Mutating an antibody Fv against DivK

The starting design was an antibody Fv modelled against the polar-differentiation response regulator DivK from Rubripirellula, with both chains resting on a largely helical surface. All structures and outcomes here were computed rather than measured, with each effect judged by comparing predicted interfaces.

Target sequence: MNLLLIDDNSDKFTPQFDSPDFSTVPESAIATLIALDECEEQQLHTHGAHRLAEYPVDRPWVLCIDDDAEFLHGLKLKLQQRGYDVVRAHEGEEGYKFAFKFNPVMILLDLHMPHTTGEEVLAQLRQHPDTSRIPVVIMTGLNEHGLELRMHSLGAHQVFRKPVPLDALADAVDHYLNNA

Starting design: VH: DVQLQESGPSLVKPSQTLSLTCSVTGDSIKNKLWSWIRKFPGNRLEYMGYVVDGGSGGYNPSLKSRISITRDTSKNQYYLDLNSVTTEDTATYYCANGPLDYWGQGTLVTVSA VL: DIVLTQSPATLSVTPGNSVSLSCRASQSIRSYLHWYQQKSHESPRLLIKFASTLESGIPSRFSGSGSGTDFTLSINSVETEDFGMYFCQQPNDNWLTFGGGTKLEIK

Predicted complex (target, then binder):
């Protein structure tokens, strides 16, 4: 997703991710990102314009990275029921940029995605001091030998095999954040 | 600050079971992967195996029939049992986390009659 | 299993000089190679992760390079505290393996 917070009067742009300058957007850039995520899923049938202005963030927020939009929709609803704000990324590069820029309290990460795999995202997160400590939980449909050891060795906190109950994922989020 | 500390006997006789404990402080062992590694005389390092959530784990094929790694989340400890030891099992034994960025101090175990 | 071959086995250096240590993998491991230092009577200490990423708190005189099968740890202007054993380690295959080590000693 290309996060665009530029004035809507600029109607001649065909925006890409390479254009947004988060330093020139509202002071609570994470609140704006959360509001945009809400607009994409819950506000598409109404209007979310007032939510783009300012959205107080008084809850921890979780980043969910998976190319399966239907799964992410259900996961977001479950996590919101548990009291978390949620931002979704549908590609690995987008997910890494969200984590780097906005520093979620936790990441739920799918391994099998086009272009940038979840393994590559995990490796990138661990290589930067700003993201190297963020808890990462892996969700995967892959069943290859040694996968669990490899993911933990690369810095994952837990590995779930799909299909995984949404409650199990939410319980994992509760566990890592309540044991901090 | 995660800290790991090995404890157990420093001397074990051949054919006995070597049993070591790793005590973890500063973090819960629940839902994470925890490792045992050993260093032989001559400085060769060997990854022995691990335990994960639910008590499952994996073992180095060279040790498969002799090794067991278990945990007790209520004590925040995990354990190494190595059966039927020989003098070739003399080594310094380390506990460590999954990424191997936190290690215990190590404990020398000598296998000798 | 992936075999990591370190060379030389021993490297003698006068403090202030620079050195390079080699680690070769038996097959490509991309950049998934870590470097550890172990001084006498201490546990291993992570220096470099993912071939070139310096671990927090490690002096900038340490650096790593390489990808695929050939990897190098470099120490610019060796200090007396740098003497000890150096190990490479790969987390990429079905099992974790270490190189045989290089002993860095005073000349």
């Amino acid at each position: 997703m290309n996060l665009l917070l530029i004035d809507d009067n600029s109607d001649k742009f065909t925006p890409q991710f390479d254009s947004p300058d988060f330093s020139t957007v509202p002071e609570s850039a994470i609140a704006t990102l959360i509001a945009l995520d809400e607009c994409e899923e819950q506000q598409l049938h109404t209007h979310g314009a007032h939510r783009l202005a300012e959205y107080p963030v008084d809850r921890p927020w979780v980043l969910c990275i998976d190319d399966d939009a239907e799964f992410l929709h259900g996961l977001k609803l479950k996590l919101q029921q548990r009291g978390y704000d949620v931002v979704r990324a549908h590609e690995g590069e987008e997910g890494y940029k969200f984590a780097f820029k906005f520093n979620p309290v936790m990441i739920l990460l799918d391994l099998h995605m086009p272009h940038t795999t979840g393994e590559e995202v995990l490796a990138q997160l661990r290589q930067h001091p700003d993201t190297s400590r963020i808890p990462v939980v892996i969700m995967t449909g892959l069943n290859e030998h040694g996968l669990e050891l490899r993911m933990h060795s690369l810095g994952a906190h837990q590995v779930f095999r799909k299909p995984v109950p949404l409650d199990a994922l939410a319980d994992a989020v509760d566990h890592y954040l309540n044991n901090a | 600050d995660v800290q790991l500390q090995e404890s157990g006997p420093s001397l074990v006789k051949p054919s006995q079971t070597l049993s070591l404990t790793c005590s973890v402080t500063g973090d819960s062992i629940k839902n994470k992967l925890w490792s045992w590694i050993r260093k032989f005389p001559g400085n060769r390092l060997e990854y022995m195996g691990y335990v994960v959530d639910g008590g499952s784990g994996g073992y180095n094929p060279s040790l498969k029939s002799r090794i067991s790694i278990t945990r007790d989340t209520s004590k925040n400890q995990y354990y190494l049992d190595l059966n039927s030891v020989t003098t070739e099992d003399t080594a310094t034994y380390y506990c460590a986390n999954g990424p191997l960025d936190y290690w215990g101090q190590g404990t020398l175990v000598t296998v000798s009659a | 299993d992936i075999v990591l071959t370190q060379s030389p086995a021993t490297l003698s250096v006068t403090p202030g000089n620079s050195v390079s240590l080699s680690c070769r993998a038996s097959q490509s491991i991309r950049s998934y190679l870590h470097w550890y230092q172990q001084k006498s009577h201490e546990s291993p200490r992570l220096l470099i992760k993912f071939a070139s990423t310096l671990e927090s708190g490690i002096p900038s005189r340490f650096s790593g390079s390489g990808s695929g099968t050939d990897f190098t740890l470099s120490i610019n202007s060796v200090e007396t505290e740098d003497f000890g054993m150096y190990f490479c380690q790969q987390p990429n295959d079905n099992w974790l393996t270490f190189g045989g080590g290089t002993k860095l000693e005073i000349k």

Numbering is sequential along each chain. Binder residues are marked VH or VL, and unmarked residues belong to the target.

Target Leu149 was surrounded by VH Leu33, Tyr47 and Tyr50 and VL Trp95 and Leu96. VL Tyr32 and Phe50 covered target Ala123 and Leu154, while VL Arg30 formed a salt bridge with Glu119. VH Asn31 lay against Gln158, His175 and Tyr176. This design was the first incumbent, the best so far, against which a candidate was compared.

The first candidate, VH Y50L and D53S with VL K49E, produced far looser predicted binding than the incumbent. In CDR-H2, VH Tyr50 had rested on Leu149 and VH Asp53 had grazed Gln158, while framework VL Lys49 had hydrogen-bonded to the Arg126 backbone. No reliable pose emerged, and the loss could not be assigned to one mutation.

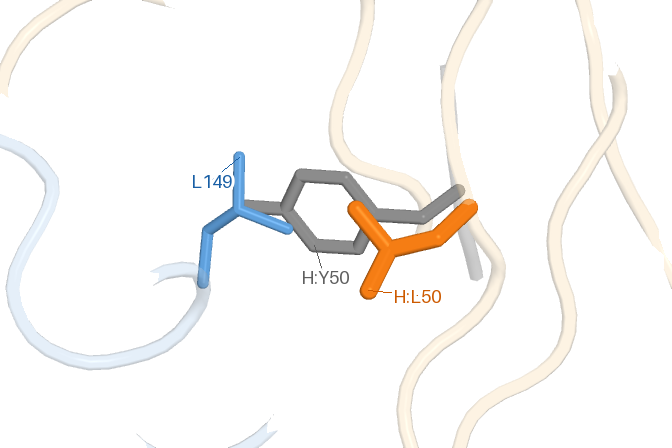
VH Y50L is overlaid on the earlier pose beside Leu149, with the old side chain gray, the new one orange and the target blue. Each close-up shows one of several predicted models, with close polar atoms joined by dashes; the discussion ignores those that don't recur across predictions.

With VH K30Y and K32S plus VL Y32E, predicted affinity seemed lower. In CDR-H1, VH Tyr30 lost the lysine's contact with His175, and VH position 32 remained marginal. In CDR-L1, the glutamate kept Leu154 and paired with Arg150 but gave up Ala123 and Glu119. The VL Arg30 salt bridge also vanished, so an acid near Glu119 may have been unfavorable.

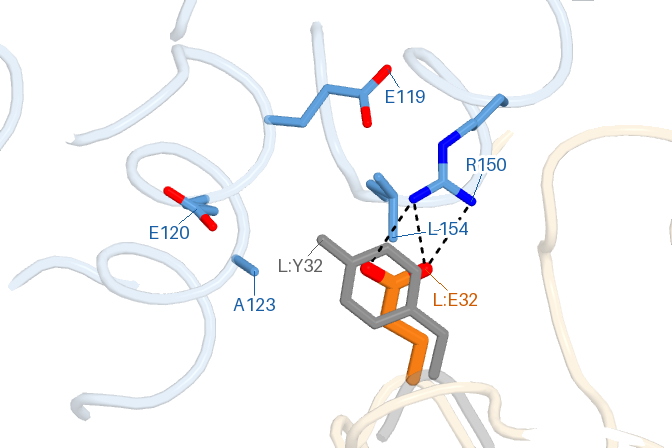
VL Y32E is shown with Glu119, Ala123, Arg150 and Leu154.

Relative to the incumbent, VH K32G was predicted to favor complex formation, and it was carried forward. Like the lysine, glycine only brushed His152, His157 and Tyr176. The gains came elsewhere: VH Asp53 hydrogen-bonded to Gln158, VH Pro99 met Gly155, and VL Pro91 met Leu154. Removing the side chain may have let the loops settle closer.

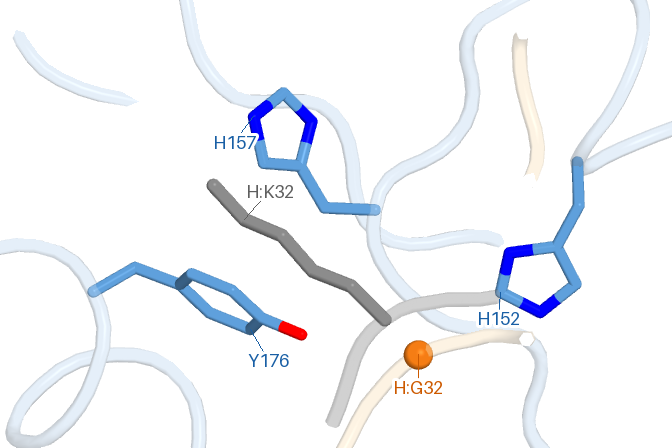
VH K32G is shown with His152, His157 and Tyr176.

A CDR-L1 mutation, VL S31N, left modelled binding about as it was and was not kept. The serine had no consistent partner, whereas asparagine hydrogen-bonded to Gln127. Meanwhile VL Pro91 lost Leu154, which perhaps offset the new bond.

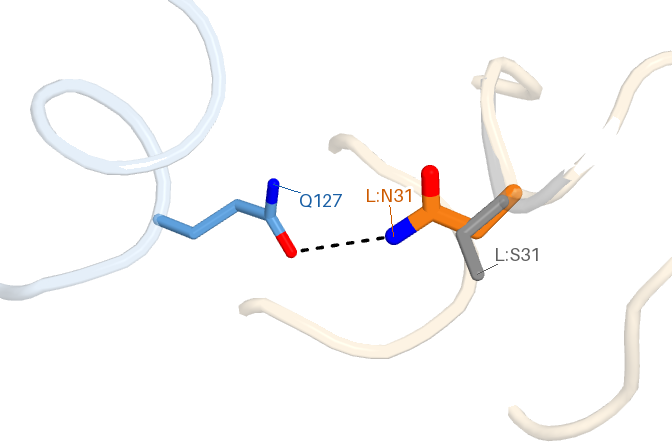
VL S31N is shown beside Gln127.

When VH L33Y was made, predicted binding went down sharply. This CDR-H1 leucine had nestled against Leu149 and His152, and the tyrosine variant could not be placed reliably. A larger, rigid ring with a polar tip probably fitted that space poorly.

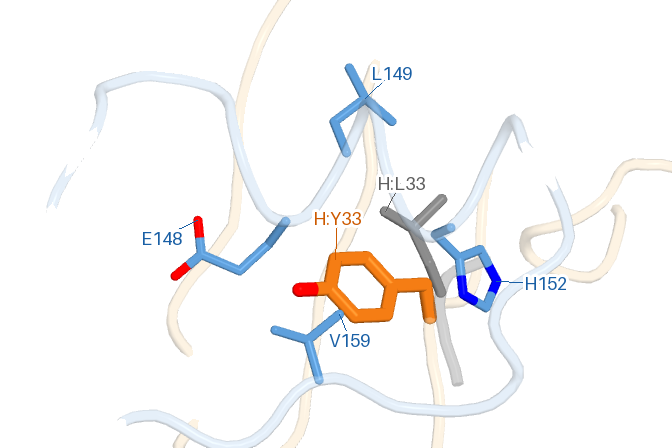
VH L33Y is shown with Glu148, Leu149, His152 and Val159.

The expected effect of VH Y50V with V52S was much weaker binding. These CDR-H2 positions had touched Leu149 and Glu148, respectively, and the candidate had no dependable pose. Both mutations shrank side chains, plausibly removing useful packing, though neither was tested alone.

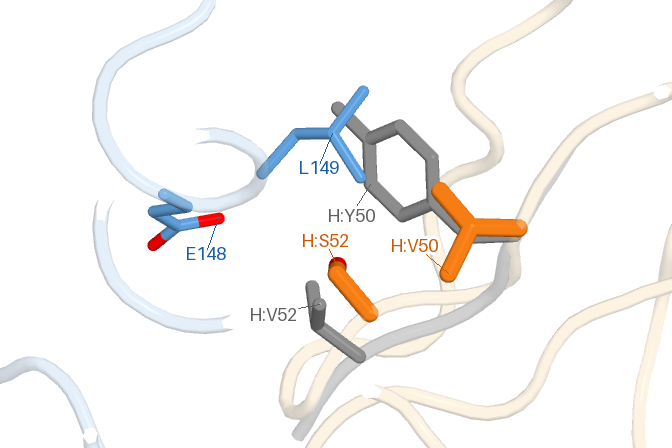
VH Y50V and V52S are shown with Glu148 and Leu149.

VH N31Y and L33Q with VL K49Y produced far looser modelled binding. In the incumbent, VH Asn31 hydrogen-bonded to Gln158 and His175, VH Leu33 contacted Leu149 and His152, and VL Lys49 bonded to the Arg126 backbone. Placing a polar glutamine against Leu149 might have been costly, but three changes and an uncertain pose left the cause open.

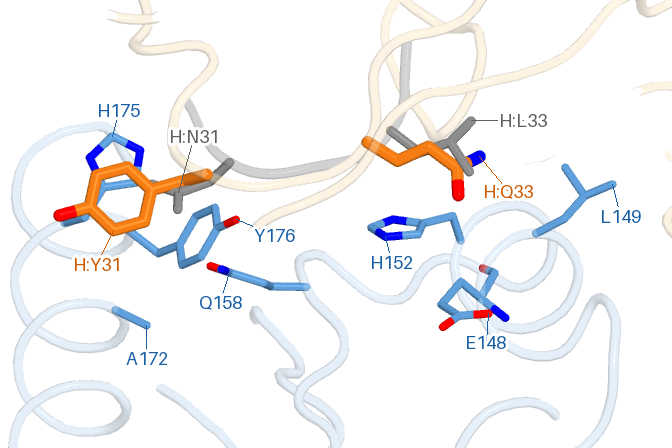
VH N31Y and L33Q are shown with Leu149, His152, Gln158, His175 and Tyr176.

The candidate carrying VH L33V and V52L with VL F50L appeared to have lower computed affinity. Both VH positions kept their partners. In CDR-L2, leucine retained Ala123, Arg126 and Gln127 but lost the phenylalanine's contact with Leu154, suggesting that the ring spanned this patch better. VH Asn31 also lost His175 and VH Pro99 lost Gly155, although VL His34 gained a bond to the Ser153 backbone.

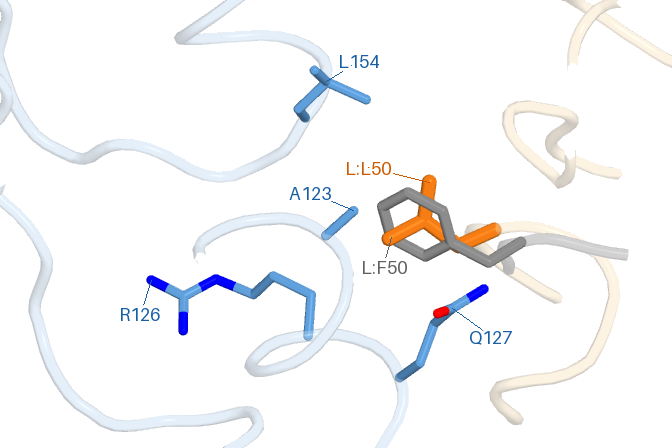
VL F50L is shown with Ala123, Arg126, Gln127 and Leu154.

Relative to the incumbent, VH Y50E with VL F50I and S56A was predicted to strongly disfavor complex formation. VH Glu50 scarcely reached Leu149, where the tyrosine had packed. In CDR-L2, VL Ile50 lost Ala123, and the previously unengaged VL position 56 just grazed Arg133. Trading a ring for a charge beside hydrophobic Leu149 was a plausible cause, though contacts changed elsewhere too.

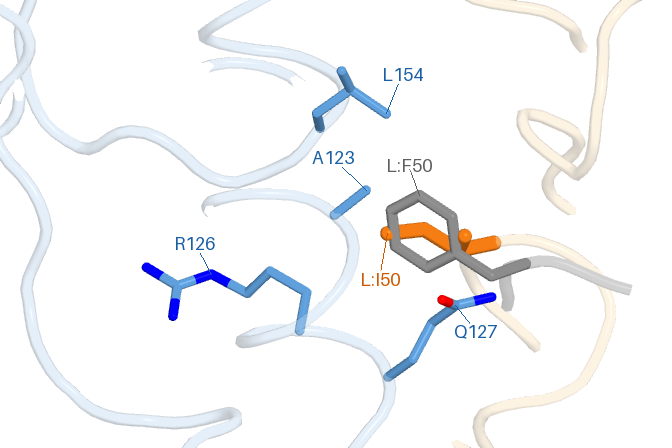
VL F50I is shown with Ala123, Arg126, Gln127 and Leu154.

Two loop mutations, VH N31Y and VL N92H, strengthened predicted binding, and both joined the incumbent. The tyrosine gave up the asparagine's hydrogen bonds but kept its packing and extended it to Ala172. The VH Gly32 backbone now bonded to Gln158 and Tyr176, and VH Asp27 to His175, while VH Asp53 released Gln158. In CDR-L3, VL position 92 only skimmed Arg150 before and after. The contacts pointed to the tyrosine's broad ring, but no candidate isolated it.

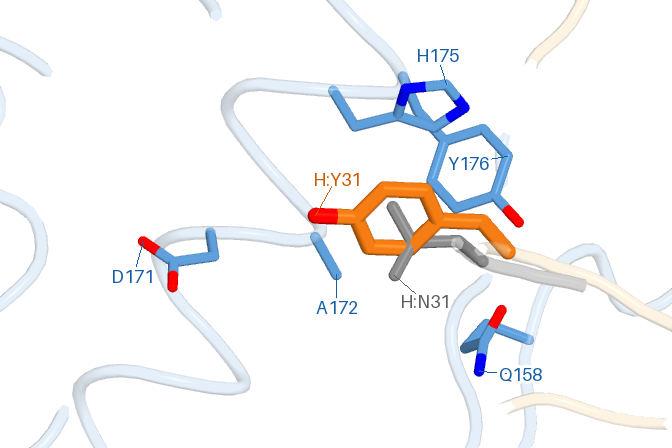
VH N31Y is shown with Gln158, Ala172, His175 and Tyr176.

When VH G32E and VL P91H were made together, modelled binding fell steeply. The glutamate leaned on His157 and Tyr176 but lacked glycine's backbone bonds, and VH Tyr31 lost Ala172. In CDR-L3, histidine kept the proline's contacts with Ser153 and Leu154. This suggested that a side chain at VH position 32 disturbed the seating of its loop.

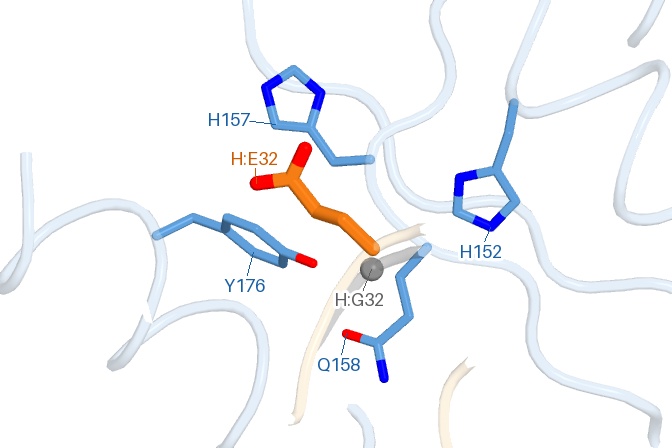
VH G32E is shown with His152, His157, Gln158 and Tyr176.

The expected effect of VH G32R with VL Y32P was weaker binding. Arginine kept the backbone bond to Tyr176 but not the one to Gln158, and proline lost the tyrosine's hold on Glu119, Ala123 and Leu154. The pose shifted, with CDR-H2 gaining contact with Glu148 as VL Phe50 left Ala123 and Gln127. Either mutation could have been responsible.

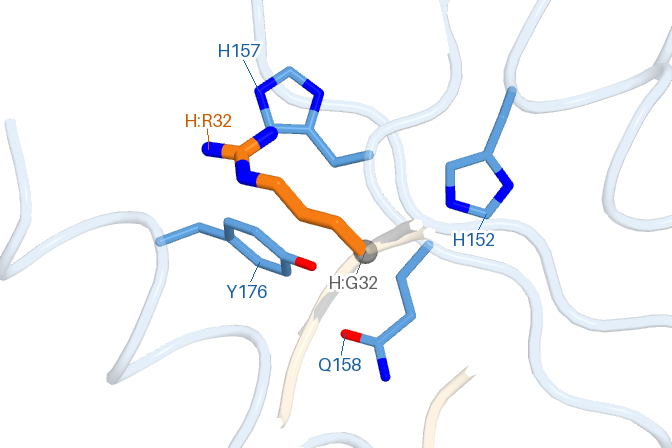
VH G32R is shown with His152, His157, Gln158 and Tyr176.

VH G32S with L33F produced far looser predicted binding than the incumbent. Serine lost glycine's backbone bonds, phenylalanine kept His152 but lost Leu149, and VH Tyr31 came away from Ala172. As with the earlier tyrosine, a ring at VH position 33 may have been too bulky, although the serine could also have contributed.

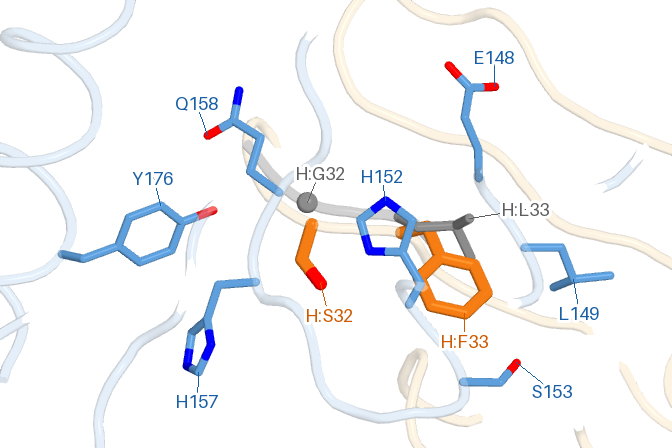
VH G32S and L33F are shown with Leu149, His152, Gln158 and Tyr176.

The computed affinity of VH G54D seemed about the same, so the incumbent stood. Neither residue at this CDR-H2 position held a lasting contact with the target. Hydrogen bonds appeared from VH Asp53 to Gln158 and from VL Gln89 to Ser153, without evident benefit.

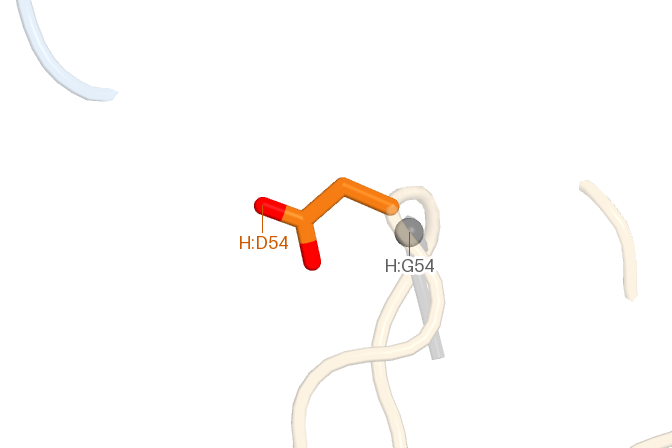
VH G54D is shown with no target residue near enough to draw.

Relative to the incumbent, VH P99S with VL S31N and P91A was predicted to favor complex formation, and all three were kept. In CDR-H3, serine lost the proline's contact with Gly155 and only brushed His152. VL Ala91 kept Leu154 but released Ser153, and VL Asn31 again bonded to Gln127. VH Tyr50 gained a hydrogen bond to Glu148, as did VL Gln89 to Ser153. Since VL S31N alone had been neutral in an earlier incumbent, replacing the rigid prolines may have helped neighboring residues adjust.

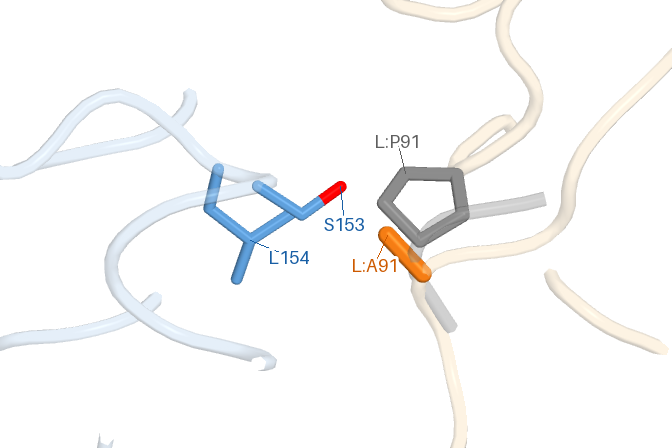
VL P91A is shown with Ser153 and Leu154.

A CDR-H3 mutation, VH S99T, left predicted binding essentially unchanged and was not adopted. Threonine, with its extra methyl group, rested on Gly155, whereas serine had merely skimmed His152. Regaining that contact apparently mattered little.

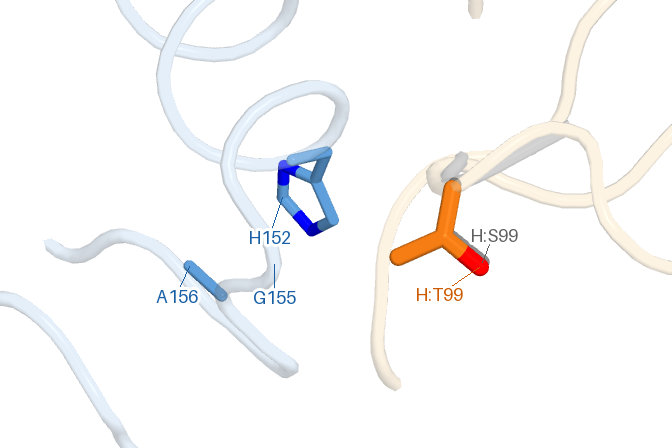
VH S99T is shown with His152, Gly155 and Ala156.

The best design overall carried VH N31Y, K32G and P99S with VL S31N, P91A and N92H. It was predicted to bind far better than the start, and its interface was modelled with confidence.

Final design: VH: DVQLQESGPSLVKPSQTLSLTCSVTGDSIKYGLWSWIRKFPGNRLEYMGYVVDGGSGGYNPSLKSRISITRDTSKNQYYLDLNSVTTEDTATYYCANGSLDYWGQGTLVTVSA VL: DIVLTQSPATLSVTPGNSVSLSCRASQSIRNYLHWYQQKSHESPRLLIKFASTLESGIPSRFSGSGSGTDFTLSINSVETEDFGMYFCQQAHDNWLTFGGGTKLEIK

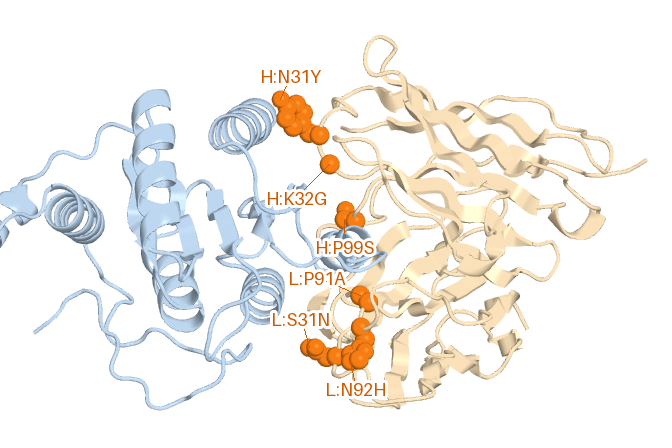
The final complex is shown with the target pale blue, the binder pale orange and the side chains changed from the start as orange spheres.

Taken together, the predictions favored a hydrophobic enclosure for target Leu149, built from VH Leu33, Tyr47 and Tyr50 and VL Trp95 and Leu96. They favored aromatic cover of Ala123 and Leu154 by VL Tyr32 and Phe50, bordered by polar partners: VL Arg30 for Glu119, VL Asn31 for Gln127, and VL His34 and Gln89 for target Ser153. Near His175 and Tyr176, they preferred tyrosine at VH position 31 followed by glycine, whose backbone could bond to the target. Small residues in place of proline suited VH position 99 and VL position 91, at least in combination.

The predictions argued against rings or polar groups at VH position 33, smaller or charged replacements for VH Tyr50, restoring a side chain at VH position 32, and removing the rings of VL Tyr32 or Phe50. Most of these lessons came from combined mutations, and the firmest were the two isolated directly: glycine over lysine at VH position 32, and leucine over tyrosine at VH position 33.